# Minibinder mutations against a Tenacibaculum maritimum leucine-rich repeat protein

The target was a leucine-rich repeat protein from Tenacibaculum maritimum.

Target sequence: MKISKGILLSIDSTDIKKGVLKLPETVKQICDKVIECNDDLVKVIAPSLTQIGNDNFYVCNALTTFDAPVLTQIGNYNFHECNALTTFDAPVLTQIGNYNFRVCNA

Starting binder sequence: SELREAAEIVAGFTPDQFMAFVMMRILGGLGDLMVQLLRVRVEQHPEHAEELKRELDFYRERVEKSGKPNAASILEDIAQMDAILEEELARQRQ

Predicted starting complex, target first:
Amino acid sequence: MKISKGILLSIDSTDIKKGVLKLPETVKQICDKVIECNDDLVKVIAPSLTQIGNDNFYVCNALTTFDAPVLTQIGNYNFHECNALTTFDAPVLTQIGNYNFRVCNA
Amino acid sequence: SELREAAEIVAGFTPDQFMAFVMMRILGGLGDLMVQLLRVRVEQHPEHAEELKRELDFYRERVEKSGKPNAASILEDIAQMDAILEEELARQRQ
């Protein structure tokens, strides 16, 4: 994965281990369109993540669990067609943009 | 109170943002609080009831298709919210 100044810029297939993406504690933000169309991603663990940009987690069909204990903000169009998502643990999330958790064609 | 704090967080939310917040908190185990929050929201913003209903219907369909073990509990919360919205929409048609 590529990280610059606490911002996650990209991931690759080696970053997902047995369906789990664990973000380093240095990752405070996810940039736009970083995590897309991933059929292998089951669980995200993001212990220091405070912000997610736009258009992330697009059609992550296997994603069941998202754990981000300090996440306060998400932008627009995140978690589209994440139909397996049953556990979303972001207890301090207070700023939510538009059209999150949507179907792609809706 | 927890309800007052939640109401403050959502005060500026659109119906889309409100329902996404509610559904996320229901997935986190706060269903009873979220049903109460919706009741408060409909009392304060009855003009949002139609949009909130469309948003709730979207989430109901997703939960029904999920096949997950916790779907029944989530659908119980959705049914309570649906009853609140349908009551308000029926009142508006009088």

All structures, and every gain, loss or lack of change described here, were computed rather than measured.

## R25->L and E55->R

The first candidate changed two residues of the starting binder. R25, in helix 2, had hydrogen-bonded to the backbone of target A90, P91 and L93, and E55, in helix 4, had formed a salt bridge with target R102.

Predicted affinity was far lower, with no reliable bound structure, so the starting design remained the incumbent. A leucine side chain cannot hydrogen-bond, and R55 would put like charges together. Either could have been responsible.

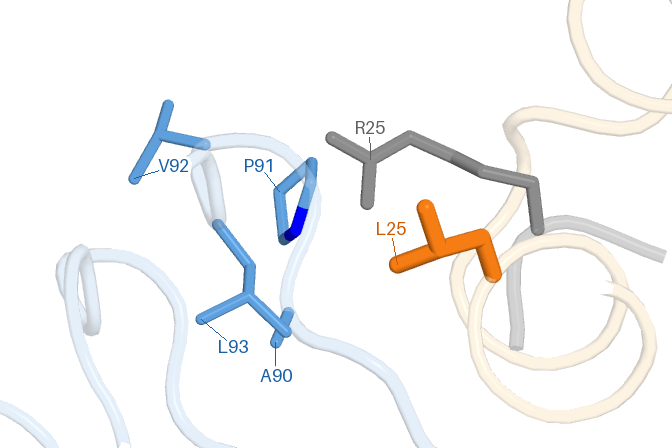
R25->L beside target A90, P91, V92 and L93, with the old side chain gray, the new one orange and target residues blue. Throughout, dashed lines are the polar contacts of just the one model drawn; some don't hold up in repeat predictions, and the text doesn't count them.

## F13->L and F58->K

Binder F13, in a loop, had only grazed target T94, while F58 in helix 4 had rested against target F101, R102 and V103.

The candidate greatly underperformed the incumbent in silico and could not be placed confidently on the target. Exchanging an aromatic ring for a positive charge near target R102 was a plausible cause, although the two mutations were not separated.

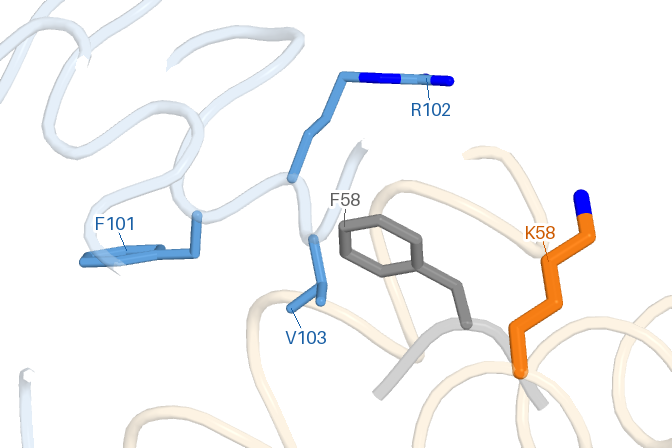
F58->K with target F101, R102 and V103.

## L27->V

L27, in binder helix 2, had packed against target T86 and F88.

The valine candidate was a much poorer predicted binder, without a dependable pose. Valine is also hydrophobic, but it is shorter and branches next to the backbone, so this site probably depended on leucine's reach and shape.

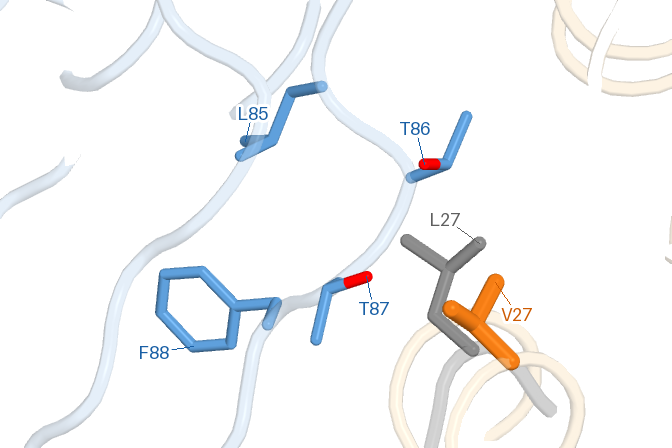
L27->V with target L85, T86, T87 and F88.

## L30->K and R62->K

Binder L30, in helix 3, had made no persistent target contact. R62, in helix 4, had hydrogen-bonded to target N83 and to the backbone of target F101.

Predicted affinity was higher, and this candidate became the incumbent with both lysines. K62 kept the bond to target F101 and packed against N83, while K30 had no lasting contact. These small differences did not explain the gain or show which mutation produced it.

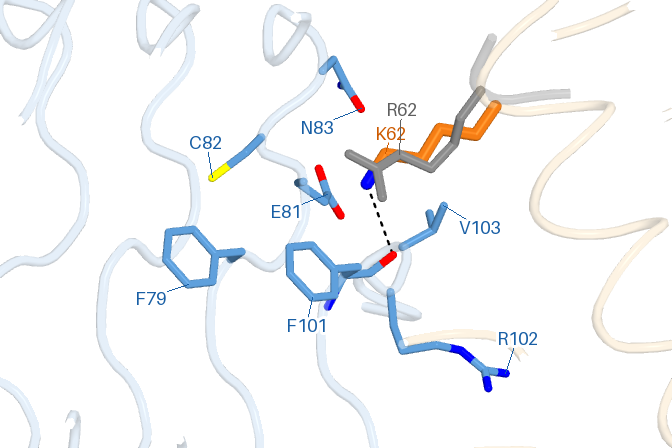
R62->K with nearby target residues, including E81, N83 and F101.

## L27->Q and Y59->F

Binder L27 had lain against target T86 and F88. Y59, in helix 4, had packed on target F101 and hydrogen-bonded to the backbone of target N100.

This candidate underperformed by a wide margin in silico, and its binding mode was uncertain. Glutamine brought a polar amide to a largely nonpolar contact, and phenylalanine lacked tyrosine's hydroxyl. Either change, or both, may have mattered.

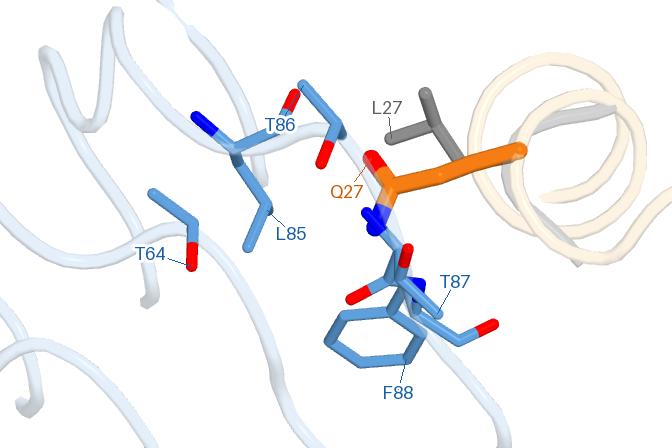
L27->Q, laid onto the earlier design's pose, near target L85, T86, T87 and F88.

## D16->W

D16, in binder helix 2, had formed a salt bridge with target R102, packed against target Y99 and hydrogen-bonded to its backbone.

With tryptophan, predicted affinity was much lower and no credible complex emerged. The large, uncharged ring probably fitted badly where a compact carboxylate had served polar partners.

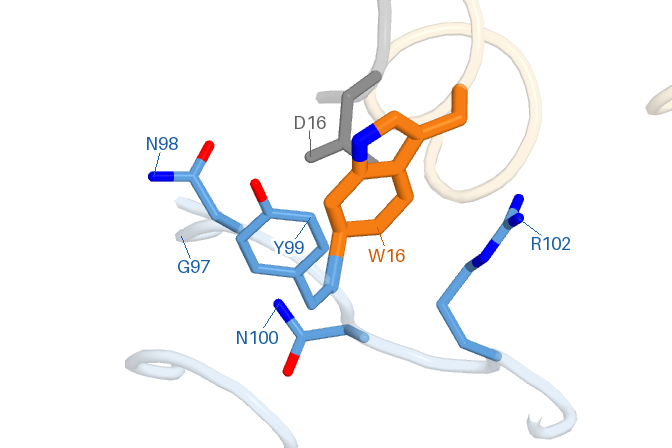
D16->W with target G97, N98, Y99, N100 and R102.

## F13->W and L27->Y

In the incumbent, binder F13 had packed against target I96, and binder L27 against target T86 and F88.

The pair gave a far poorer predicted binder whose position on the target was unresolved. Both replacements were bulkier and could have crowded the interface, but neither was tried alone.

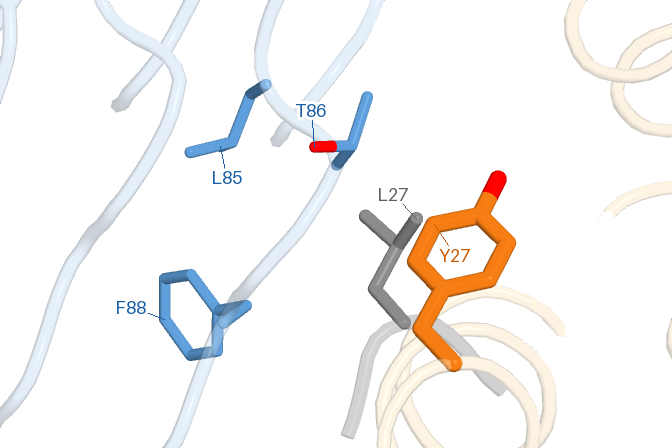
L27->Y with target L85, T86 and F88.

## K68->Y

K68, in a binder loop, had rested against target T86.

The candidate underperformed in silico and was dropped. Y68 packed against target A84, L85 and T86 and hydrogen-bonded to the L85 backbone. Elsewhere, binder D16 and Y59 lost their packing on target Y99 and F101, respectively, and binder N70 lost its bond to the target T86 backbone. The ring may have gained local contact at the expense of the wider fit.

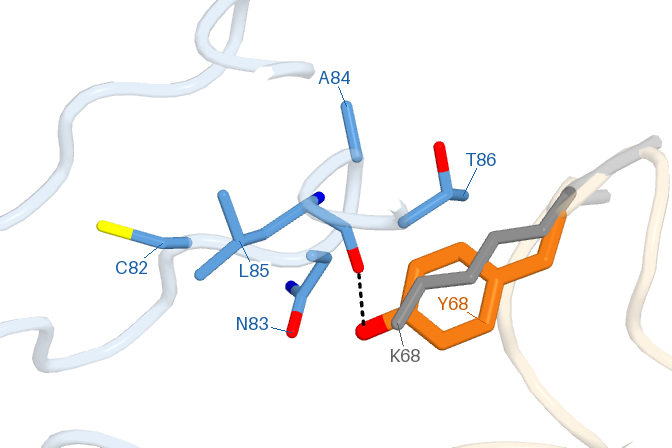
K68->Y with target C82, N83, A84, L85 and T86.

## F21->V

F21, in binder helix 2, had made only light contact with target L93 and I96.

Predicted affinity was nevertheless far lower, and no trustworthy pose was obtained. Such light contact did not readily account for the loss. The ring may have covered this hydrophobic patch or supported neighboring binder side chains in a way valine could not.

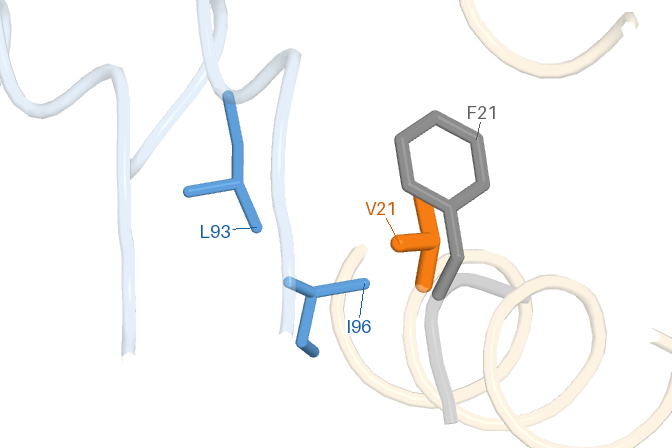
F21->V with target L93 and I96.

## F13->I and K68->Y

This candidate changed two binder loop residues: F13, which had contacted target I96, and K68, which had contacted target T86.

It was a much poorer predicted binder than the incumbent, with no well-defined complex. K68->Y alone had cost less, suggesting that isoleucine at position 13 added to the damage, at least alongside tyrosine.

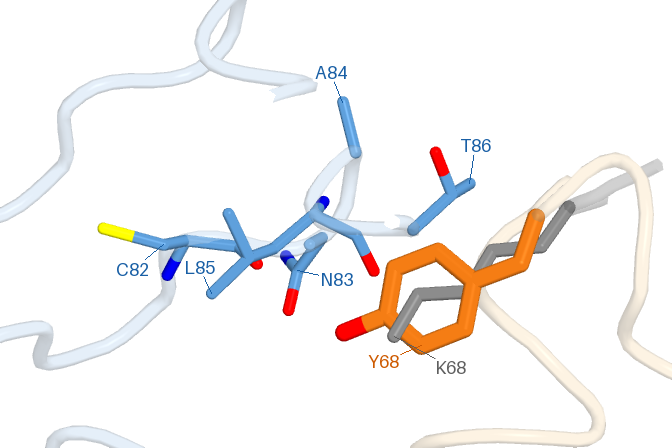
K68->Y, laid onto the earlier design's pose, near target A84, L85 and T86.

## R25->Q

In the incumbent, R25 of binder helix 2 had hydrogen-bonded to the backbone of target P91.

The glutamine candidate outperformed it in silico and took its place. Q25 bonded to the backbone of target A90 instead. Binder F21 now packed against target L93, and binder L27 gained a backbone-to-backbone hydrogen bond with target F88. A shorter side chain that could still hydrogen-bond may have let helix 2 settle closer.

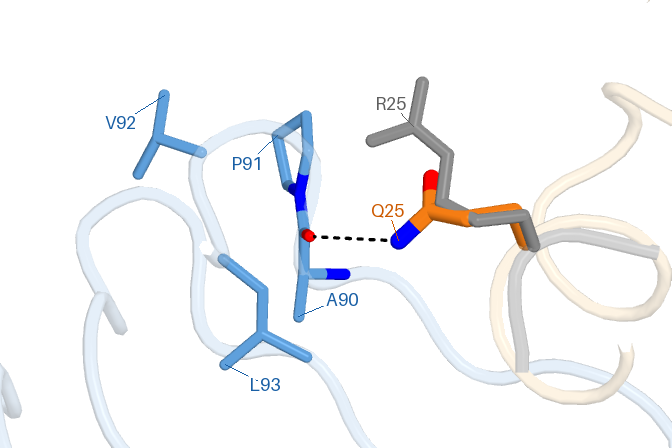
R25->Q with target A90, P91, V92 and L93.

## E2->A

E2, near the start of binder helix 1, had no sustained contact with the target.

Predicted affinity was higher, and A2 was carried forward in the new incumbent. Alanine made no sustained contact either, so the interface offered no explanation. An indirect effect on the binder's helix or charge was possible.

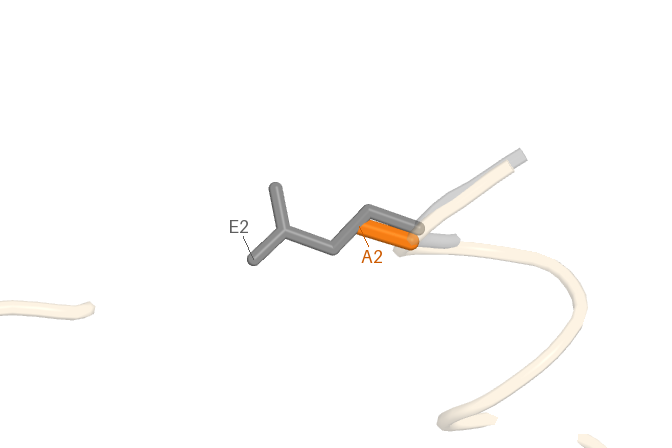
E2->A, with no target residue close enough to be drawn.

## M24->H

M24, in binder helix 2, had packed into a hydrophobic cluster formed by target I74, F88, L93 and F101.

Histidine made a far poorer predicted binder and left the pose in doubt. Its rigid, polar ring was probably ill suited to surroundings with few hydrogen-bond partners.

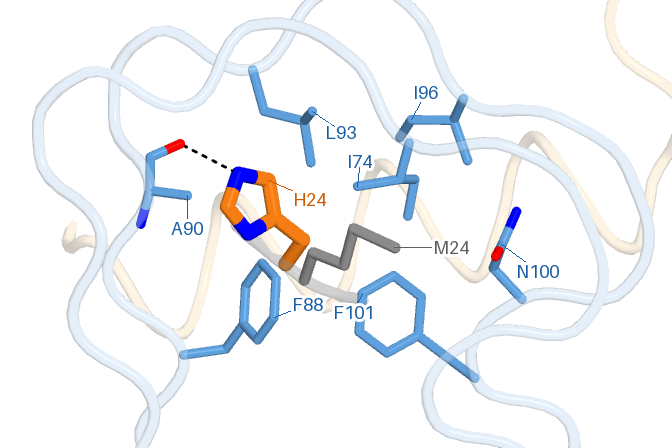
M24->H among target residues including I74, F88, L93 and F101.

## M24->I

The next candidate altered the same binder methionine, which had touched target I74, F88, L93 and F101.

It outperformed the incumbent in silico and replaced it. I24 kept the packing against target F88, L93 and F101 but no longer reached I74. Isoleucine preserved the nonpolar character that histidine lacked, and being less flexible than methionine, it may have given up less freedom on binding.

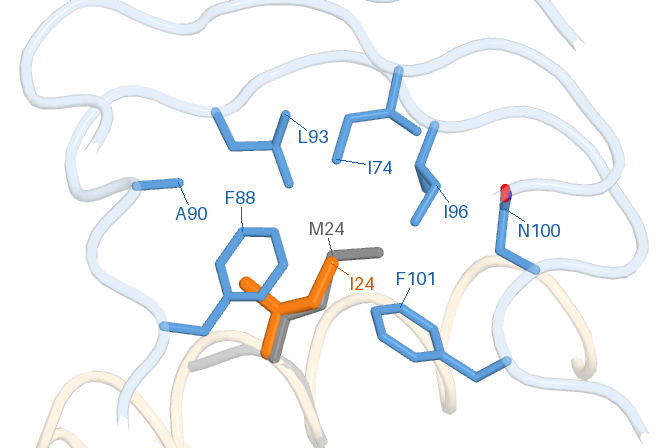
M24->I among target residues including I74, F88, L93 and F101.

## A6->Q and V10->T

Neither A6 nor V10, both in binder helix 1, had touched the target consistently.

The candidate was a better predicted binder and became the incumbent with both mutations. The new residues also lacked steady contacts. Binder L27 gained packing on target L85, while binder Q17 lost its bond to the target I96 backbone and binder F58 lost contact with target V103. This mixed shift did not explain the improvement, and neither mutation could be credited alone.

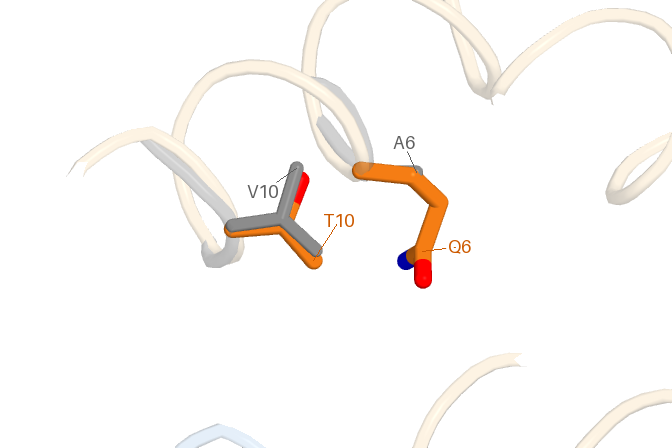
A6->Q and V10->T, with no target residue close enough to be drawn.

## F21->R

By this stage, F21 in binder helix 2 had settled against target L93.

Predicted affinity was much lower with arginine, and the complex could not be modelled with confidence. Together with the valine result, this suggested that the site needed both bulk and hydrophobicity, since arginine was large but charged and valine nonpolar but small.

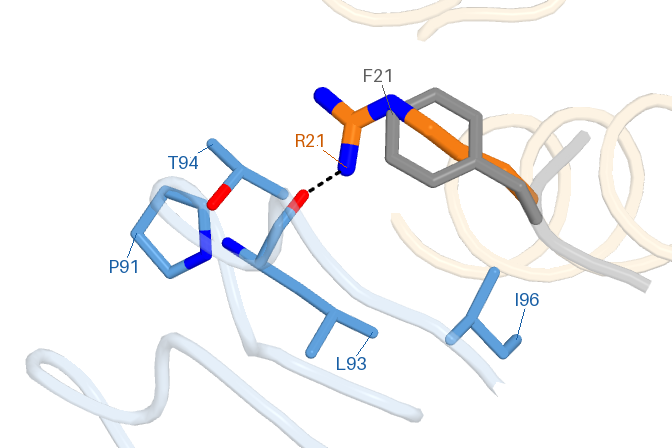
F21->R with target P91, L93, T94 and I96.

## K68->L

Binder loop residue K68 had packed against target L85 and T86 and hydrogen-bonded to the L85 backbone.

The leucine candidate was a poorer predicted binder and was not kept. L68 packed against target A84, L85 and T86 without the hydrogen bond. Binder K62 regained a bond to the target F101 backbone, but binder L27 lost contact with target L85. Since tyrosine had also underperformed despite bonding to L85, lysine's flexibility or charge may have mattered more than that bond.

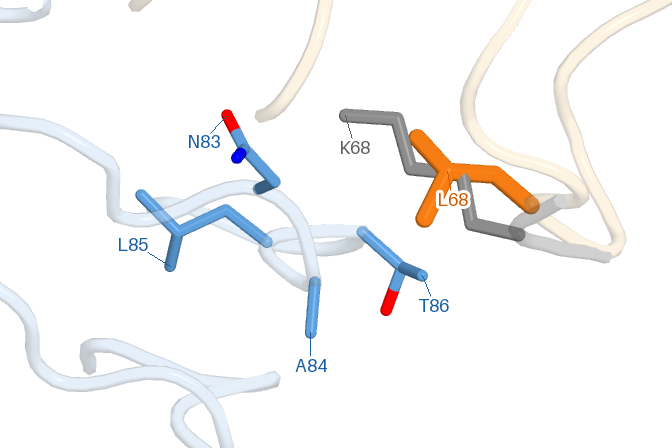
K68->L with target N83, A84, L85 and T86.

## K62->A

In the incumbent, K62 of binder helix 4 had formed a salt bridge with target E81.

Predicted affinity was essentially unchanged, and the incumbent kept its lysine. A62 only brushed target N83, while binder F58 gained packing on target F101 and V103. Either the salt bridge contributed little or the added packing offset its loss.

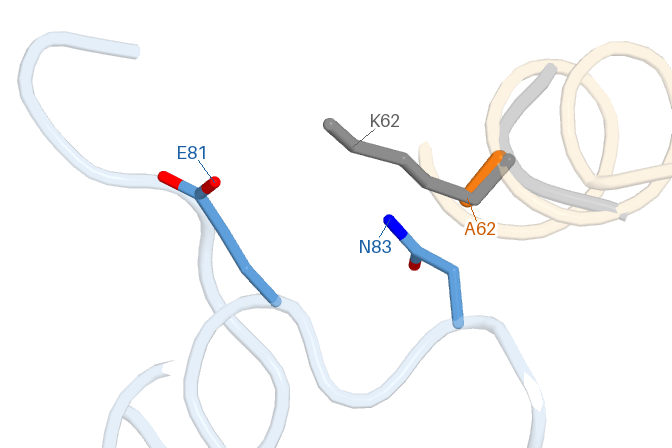
K62->A with target E81 and N83.

## Q17->E

Q17, in binder helix 2, had packed against target I96 and hydrogen-bonded to target N98.

The candidate underperformed heavily in silico, yielded no convincing pose and was discarded. Glutamate has nearly the same shape as glutamine, so the likely causes were the loss of a hydrogen-bond donor and the arrival of a negative charge beside hydrophobic target I96.

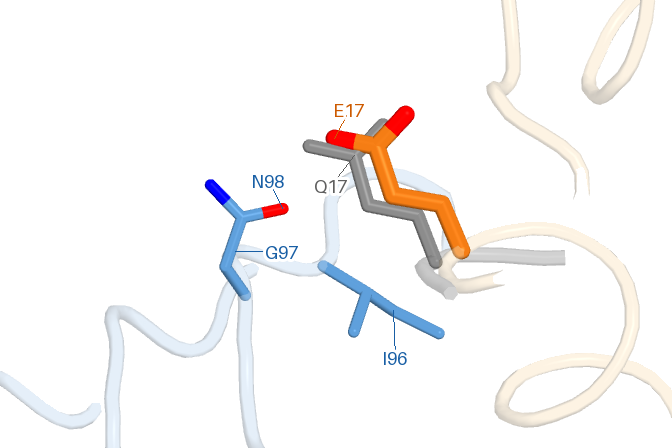
Q17->E with target I96, G97 and N98.

## Final design

The best design was the candidate that introduced A6->Q and V10->T, and it also carried E2->A, M24->I, R25->Q, L30->K and R62->K. Its predicted affinity was far higher than that of the starting binder, and its interface was modelled with confidence.

Final binder sequence: SALREQAEITAGFTPDQFMAFVMIQILGGKGDLMVQLLRVRVEQHPEHAEELKRELDFYREKVEKSGKPNAASILEDIAQMDAILEEELARQRQ

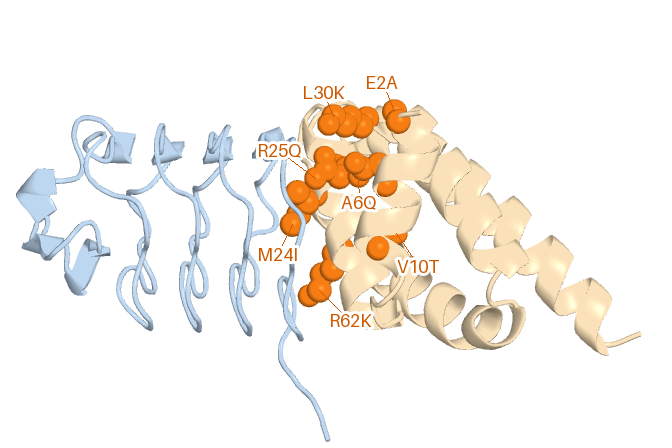
The final complex, with the target pale blue, the binder pale orange and side chains that differ from the start shown as orange spheres.

## What the predictions favored

Binder helix 2 carried the core of the interface. The predictions favored isoleucine at position 24 against target F88, L93 and F101, phenylalanine at 21 against target L93, and leucine at 27 against target L85, T86 and F88. The backbones of binder L27 and G28 also hydrogen-bonded to that of target F88. Histidine at 24, arginine at 21 and valine at 21 or 27 were strongly disfavored.

Around this core, the predictions favored specific polar side chains: aspartate at 16 for the target Y99 backbone, and glutamine at 17 and 25 for target N98 and the A90 backbone, respectively. Tryptophan at 16 and glutamate at 17 were changes to avoid. At binder position 68, beside target L85 and T86, lysine was preferred to tyrosine or leucine, whereas position 62 tolerated alanine.

Binder F13 against target I96, E55 and F58 against target R102, and Y59 against target F101 also appeared worth keeping, although each was mutated only alongside another residue. Overall, the predictions favored closely fitted hydrophobic side chains bordered by hydrogen-bonding ones, and disfavored charge or polarity against the target's nonpolar patch.